Scientist: The target is a HotDog ACOT-type domain-containing protein from Acidihalobacter. The site spans strands, a helix and nearby loops, and the design is a 94-residue minibinder.

Target: MRSAPGLLGGVEPVLRVPVRADKAQERGEIGNLFGGWLMAQIDIAGGIVAVLRSRGPAVTAAVEQLAFLVPVRVWDVLSVYADLLDIGRTSMRIRVEAYVHRNPQAPEFIRVAEATLTYVAVDAAGEPRPVRDENAARHSAPAAAMLD

Starting binder: SELVEELLKVFEKQGGGLPISYDTKDAKKIAGSEENTKKLQKALDKMFKYNTKNFDKMTAKEAFEKLEELLKEAGLSDEIIKKFMKYQIKKMEQ

Predicted complex (target, then binder):
């Protein structure tokens, strides 16, 4: 069995979901070229870290690196890990790694994708805001806008 | 386009399991200049954001076509677009 992920070893994944038939075979075609569903899970995981760390809304600004290493299969259990690499004034560089647990008889924990993304903290108007604002709770967008 | 069809054939041969990869370090090698690197990066950032919102509404062919459209809209020459697509084919075949 392969070891736990090195980037976030011992830490809970940001999200864990099963790969279902409808996600792997959606539209009855060979999968999406850009790994659509998996890419969305990666973005969600990075966004969760960005929102929690900046205590407010954040948007994806850039993709520094994105690699899909091994195909996912129906019945894989996907675990996505994310960690903050750097914080700028309004930006957050976040490393994301996705793994699957595949074979129940000889379980493998397989890295299937990795990315480095940049998120920007934004205010209610969608303008960049400081990540580390001492009064973030007072100046943040209303809760509904933050989680839309 | 002929590039889109070539990419689709390789993608289909592999069962559609390895989507396009991207690394900023490789972008500089493909683009050949800082100006073209910025254009390529801009197109890829847009494609990422578009794909995460629209993946359940696109076929693989439609996704390839959107990528080609974004690369052209960013102002990349046909030569750079061809190099990028050929690079992706090599990555898929590995």
């Amino acid at each position: 069995m392969r070891s736990a992920p090195g980037l976030l070893g011992g830490v809970e994944p940001v999200l864990r979901v099963p790969v279902r038939a409808d996600k792997a075979q959606e539209r009855g075609e060979i999968g999406n070229l850009f790994g659509g569903w998996l890419m969305a899970q990666i973005d969600i995981a990075g966004g969760i870290v960005a929102v929690l760390r900046s205590r407010g809304p954040a948007v994806t600004a850039a993709v520094e690196q994105l690699a899909f290493l091994v195909p996912v299969r129906v019945w894989d259990v996907l675990s996505v890990y994310a960690d903050l690499l750097d914080i700028g004034r309004t930006s957050m560089r976040i490393r994301v790694e996705a793994y699957v647990h595949r074979n129940p008889q000889a379980p493998e924990f397989i890295r299937v994708a990795e990315a480095t993304l940049t998120y920007v903290a934004v205010d209610a108007a969608g303008e960049p805001r400081p990540v580390r604002d001492e009064n973030a709770a007072r100046h943040s967008a209303p809760a509904a806008a933050m989680l839309d | 386009s002929e590039l889109v069809e070539e990419l689709l054939k390789v993608f289909e041969k592999q069962g559609g399991g390895l989507p396009i990869s991207y690394d900023t370090k490789d972008a500089k090698k493909i683009a050949g200049s800082e100006e073209n690197t910025k254009k390529l990066q801009k197109a890829l950032d847009k494609m990422f954001k578009y794909n995460t919102k629209n993946f359940d509404k696109m076929t693989a062919k439609e996704a390839f076509e959107k990528l080609e459209e974004l690369l052209k809209e960013a102002g990349l020459s046909d030569e750079i677009i061809k190099k990028f697509m050929k690079y992706q084919i090599k990555k898929m075949e590995q």

Colleague: The structures and binding effects are all computed, not measured, and may be mistaken.

Scientist: In the binder's loops, Leu18 rests against target Val70 and Pro71, while Lys57 has no stable contact. Would binding be better or worse after L18I/K57I?

Colleague: Worse, the prediction says. Ile18 sits against target Phe68 instead, perhaps because branching nearer the backbone changes its fit. The starting design remains the current lead.

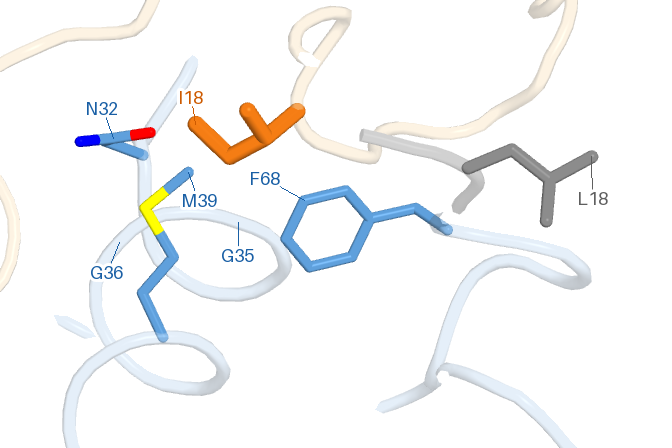
L18I near target Met39 and Phe68, with the old binder overlaid on the new pose (old side chain gray, new orange, target residues blue). In every panel, a dashed line is a polar contact in that particular model; the description keeps to bonds found in a majority of the models.

Scientist: Binder Lys49 grazes target Thr60 and Ala61, and Asp56 has no regular partner. Good or bad for binding: K49L/D56L?

Colleague: Predicted to be very bad. No reliable bound arrangement emerges, so contacts can't explain it. Replacing two probably exposed charges with greasy side chains may be costly.

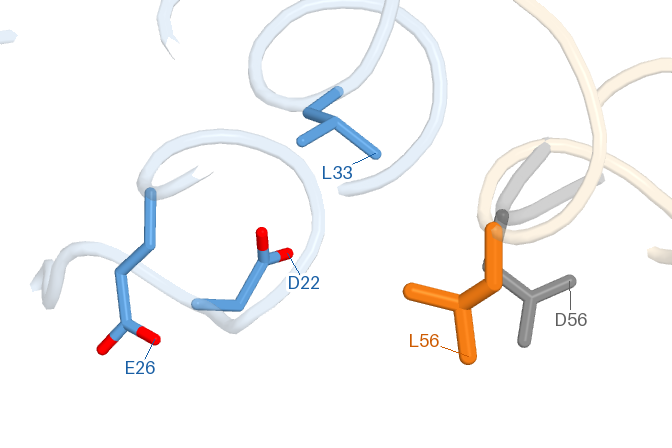
D56L near target Asp22, Glu26 and Leu33.

Scientist: Binder Tyr22 touches target Glu64 and forms a backbone hydrogen bond with target Leu66. Binder Gln41 bonds to the target's Val63 backbone. What's the verdict on Y22L/Q41R?

Colleague: Unfavourable, with much weaker predicted binding. Both new residues merely brush the strand. Binder Asp23 also leaves target Gln65, and binder Thr24 loses its backbone pairing with target Glu64, suggesting that this whole stretch loosens.

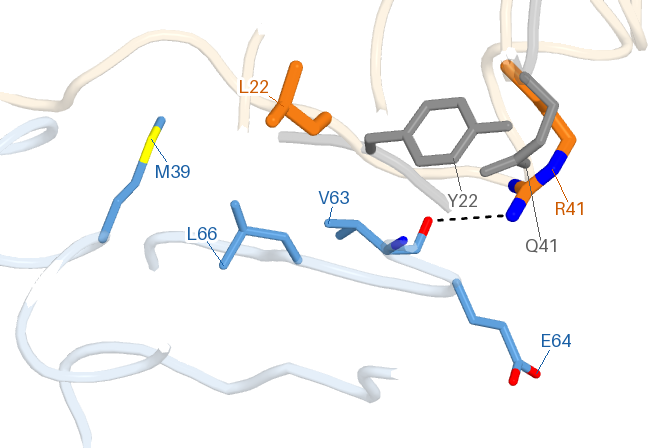
Y22L/Q41R near target Val63, Glu64 and Leu66.

Scientist: Phe48, in binder helix 3, nestles among target Met39, Asp43, Thr60, Val63, Leu66 and Leu117. Binder Met58 skims target Asn32. Better or worse after F48L/M58D?

Colleague: Far worse, as modelled, with no dependable placement on the target. Leucine probably underfills that largely hydrophobic pocket, though the new charge at 58 could contribute.

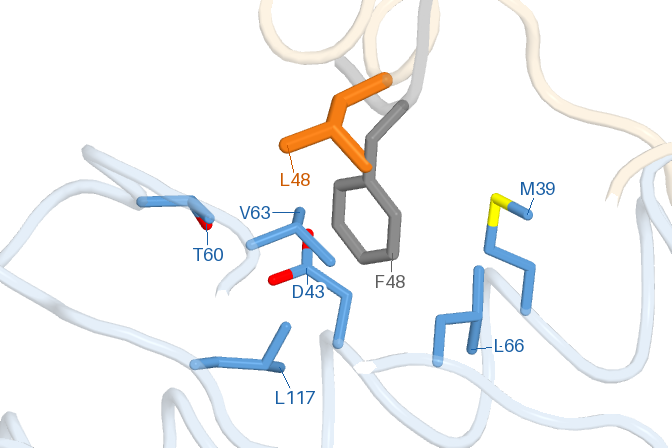
F48L overlaid on the earlier design's pose, among target Met39, Val63, Leu66 and Leu117.

Scientist: Binder Asp45 lies against target Ala62 and bonds to the target's Val63 backbone, while binder Phe64 meets target Leu33. Is D45H/F64Y good or bad?

Colleague: Bad for predicted binding. His45 bonds to the backbone of target Thr60 and Ala61 instead, Tyr64 loses contact, and binder Gln41 releases target Val63. The bulkier histidine may shift helix 3 along the strand.

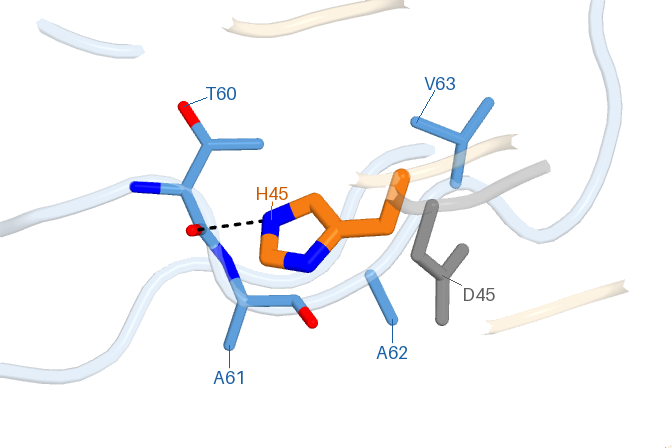
D45H beside target Thr60, Ala61, Ala62 and Val63.

Scientist: Binder Met47 touches target Phe34, and Glu62, in binder helix 4, makes no lasting contact. What's the verdict on M47L/E62P?

Colleague: Neutral: computed binding is about the same, so neither is kept. Leu47 leaves target Phe34, while binder Lys49 gains a possibly compensating bond to the target's Thr60 backbone.

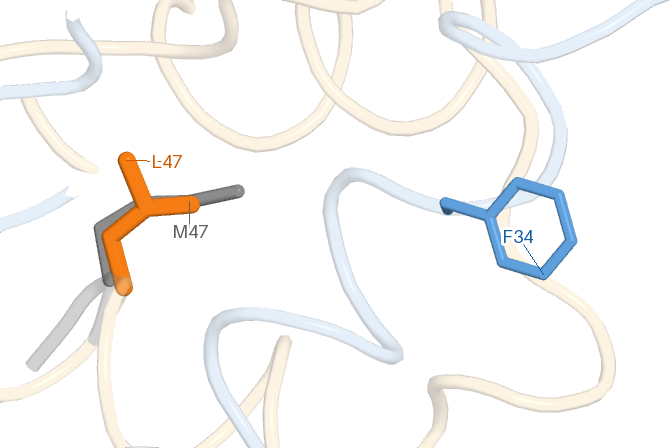
M47L near target Phe34.

Scientist: Binder Leu67 also touches target Phe34, while Asp56 has no partner to lose. Would D56G/L67Q bind better or worse?

Colleague: Neither, it is expected to be similar, so the current lead stays. Gln67 loses contact, Gly56 grazes target Ala24 and Leu33, and binder Lys49 again bonds to target Thr60. Leu67's contact may be dispensable.

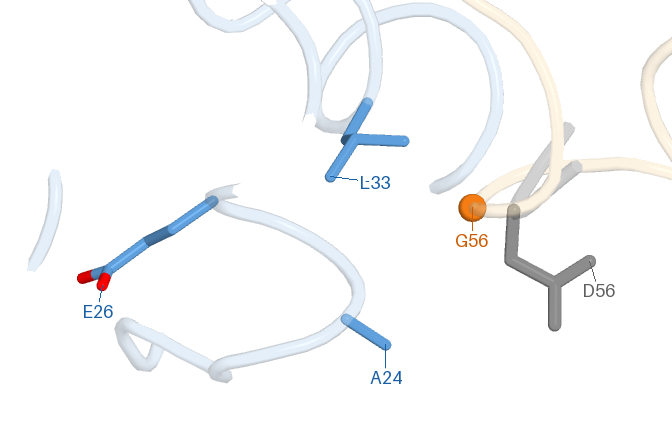
D56G near target Ala24, Glu26 and Leu33.

Scientist: Binder Met47 meets target Phe34, and the binder's loop residue Phe55 covers Gly36, Trp37 and Ala40 on the target helix. Good or bad: M47S/F55Y?

Colleague: Good, by prediction, and this variant becomes the current lead. Ser47 has no stable contact, and Tyr55 keeps the same partners. Its hydroxyl may suit the polar surroundings, but the contacts don't explain the gain or single out either substitution.

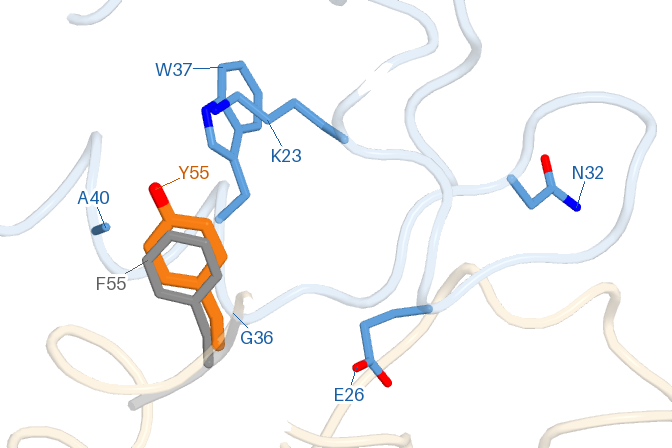
F55Y near target Lys23, Glu26, Gly36, Trp37 and Ala40.

Scientist: Binder Thr24 pairs with the backbone of target Glu64, and Phe48 fills its pocket. What's the verdict on T24S/F48W?

Colleague: Strongly unfavourable for modelled binding. Trp48 stays in the pocket, trading target Thr60 for Ile42, while Ser24 disengages. The larger ring may displace the binder, or serine may hold the backbone less firmly.

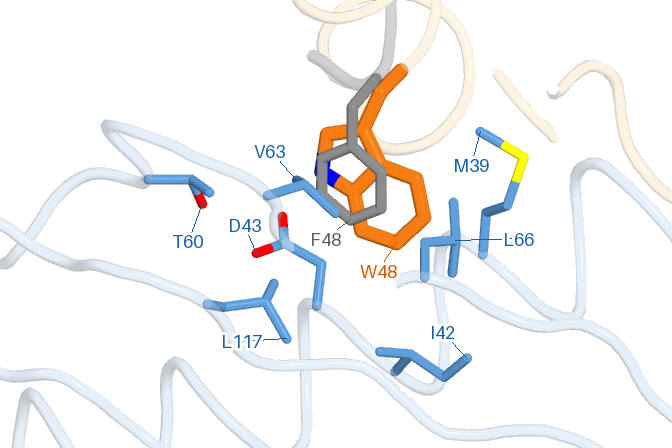
F48W among target Met39, Ile42, Thr60, Val63 and Leu117.

Scientist: Binder Tyr22 now lies against target Val63 and Glu64, and Tyr55 covers the target helix. Better or worse after Y22S/Y55F?

Colleague: Much worse, going by the prediction. Phe55 keeps the helix contacts, but Ser22 retains only its backbone bond to target Leu66. Binder Thr24 unpairs from target Glu64, and binder Pro19 leaves target Met39. A ring at 22 may brace the loop, though the reversal at 55 could also matter.

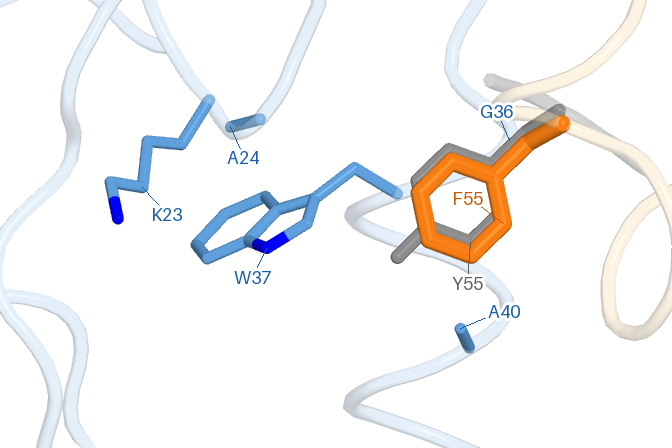
Y55F against target Gly36, Trp37 and Ala40.

Scientist: Binder Ser21 bonds to the backbone of target Phe68, next to Tyr22's strand contacts. Good or bad for binding: S21A/Y22D?

Colleague: Very bad, as computed. Both residues only skim the strand, binder Thr24 unpairs again, and binder Pro19 slips off target Gly35 and Met39. Besides lacking a ring, aspartate may be repelled by target Glu64.

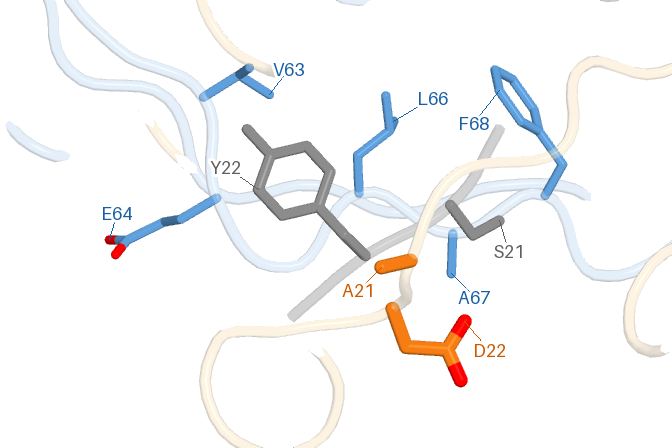
S21A/Y22D along target Glu64, Leu66, Ala67 and Phe68.

Scientist: In the current lead, Ala63 of helix 4 touches target Phe34, and Asp56 remains unengaged. What's the verdict on D56N/A63L?

Colleague: Unfavourable, with weaker binding expected. Neither new residue holds a contact, and binder Pro19 loses target Met39, although binder Phe11 gains target Asn32. Leucine may be too bulky for alanine's space.

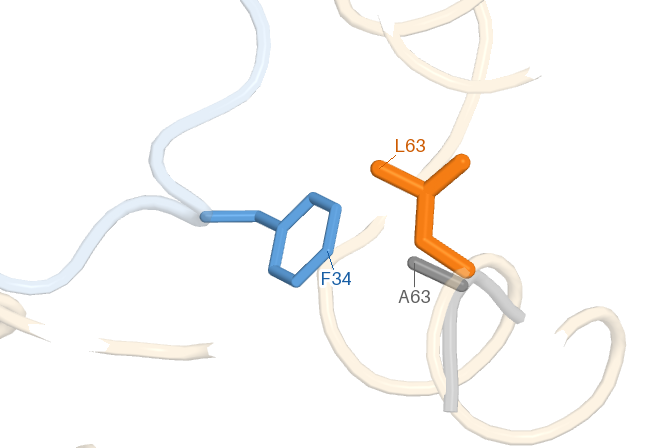
A63L near target Phe34.

Scientist: Binder Asp23 leans on target Gln65, and Tyr55 on the target helix. Would D23E/Y55H bind better or worse?

Colleague: Worse, in the model. Glu23 only brushes target Glu64 and Gln65, while His55 keeps target Gly36 and Trp37 but loses Ala40. A smaller, more polar ring probably covers that patch less well, though either substitution could be responsible.

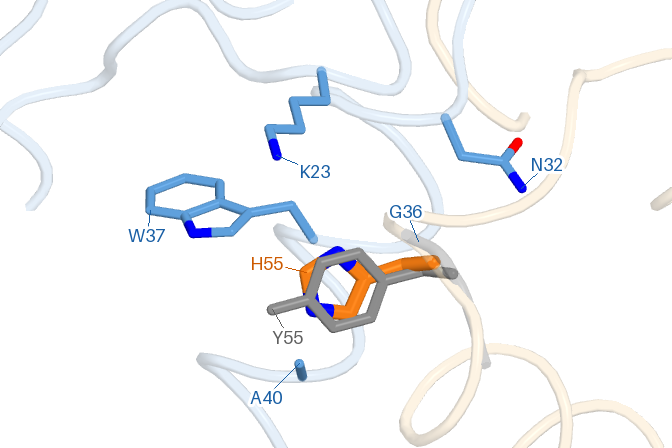
Y55H near target Gly36, Trp37 and Ala40.

Scientist: Binder Tyr22 sits on target Val63 and Glu64, and helix 3's Asn51 touches target Met39. Good or bad: Y22F/N51F?

Colleague: Good for predicted binding, so both join the current lead. Phe22 keeps the backbone bond to target Leu66 but not the packing, and Phe51 meets target Met39. Binder Thr59 gains target Glu29, while binder Ser21 loses its bond to target Phe68. An aromatic ring plausibly suits methionine better than asparagine does, but neither substitution is tested alone.

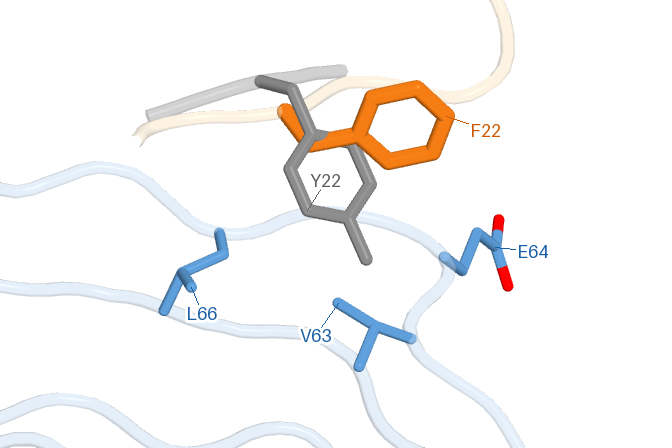
Y22F beside target Val63, Glu64 and Leu66.

Scientist: Binder Asp45 still contacts target Ala62 and Val63, and binder Met58 grazes target Asn32 and Leu33. What's the verdict on D45T/M58I?

Colleague: Favourable: predicted binding improves, and both are kept. Thr45 preserves aspartate's packing and hydrogen bond, and Ile58 only skims the target loop. Binder Phe22 settles onto target Val63 and Glu64, and binder Lys49 bonds to target Thr60, while binder Glu12 and Thr59 leave target Ile30 and Glu29, respectively. Compact, neutral threonine may seat better against the strand, though Ile58 could contribute.

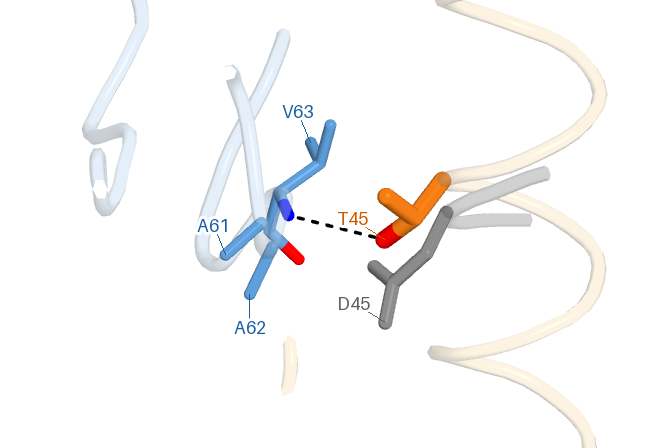
D45T beside target Ala61, Ala62 and Val63.

Scientist: Which design is best overall?

Colleague: The one carrying Y22F/D45T/M47S/N51F/F55Y/M58I. It is predicted to be far better than the start, with a confidently modelled interface.

Final binder: SELVEELLKVFEKQGGGLPISFDTKDAKKIAGSEENTKKLQKALTKSFKYFTKNYDKITAKEAFEKLEELLKEAGLSDEIIKKFMKYQIKKMEQ

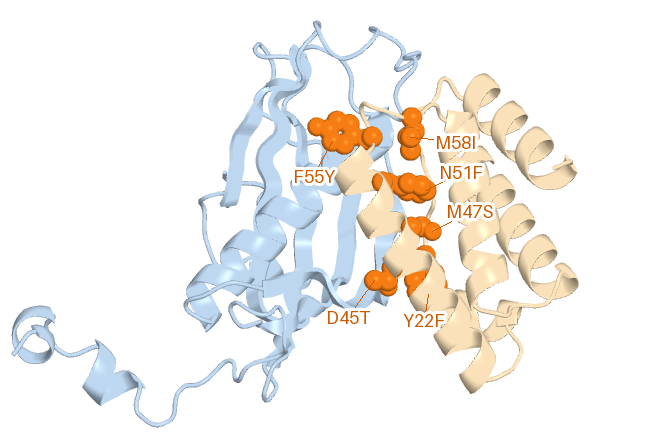
The final complex, with the target pale blue, the binder pale orange and side chains that differ from the start as orange spheres.

Scientist: So what does this target want from a binder?

Colleague: The predictions favor backbone pairing from binder positions 22 and 24 to target Leu66 and Glu64, supported by an aromatic residue at 22 and threonine at 24. Binder Gln41, a compact Thr45 and Lys49 add hydrogen bonds to the strand's backbone.

For packing, they favor binder Phe48 in the pocket, Phe51 against target Met39, Tyr55 over the target helix, and Leu18 beside target Val70 and Pro71. Contacts from binder positions 47 and 67 to target Phe34 look optional.

They argue against a nonaromatic residue at 22, a smaller or larger one at 48, histidine at 45 or 55, extra bulk at 63, and leucines at 49 and 56. Because the substitutions come in pairs, each single-position preference remains an inference.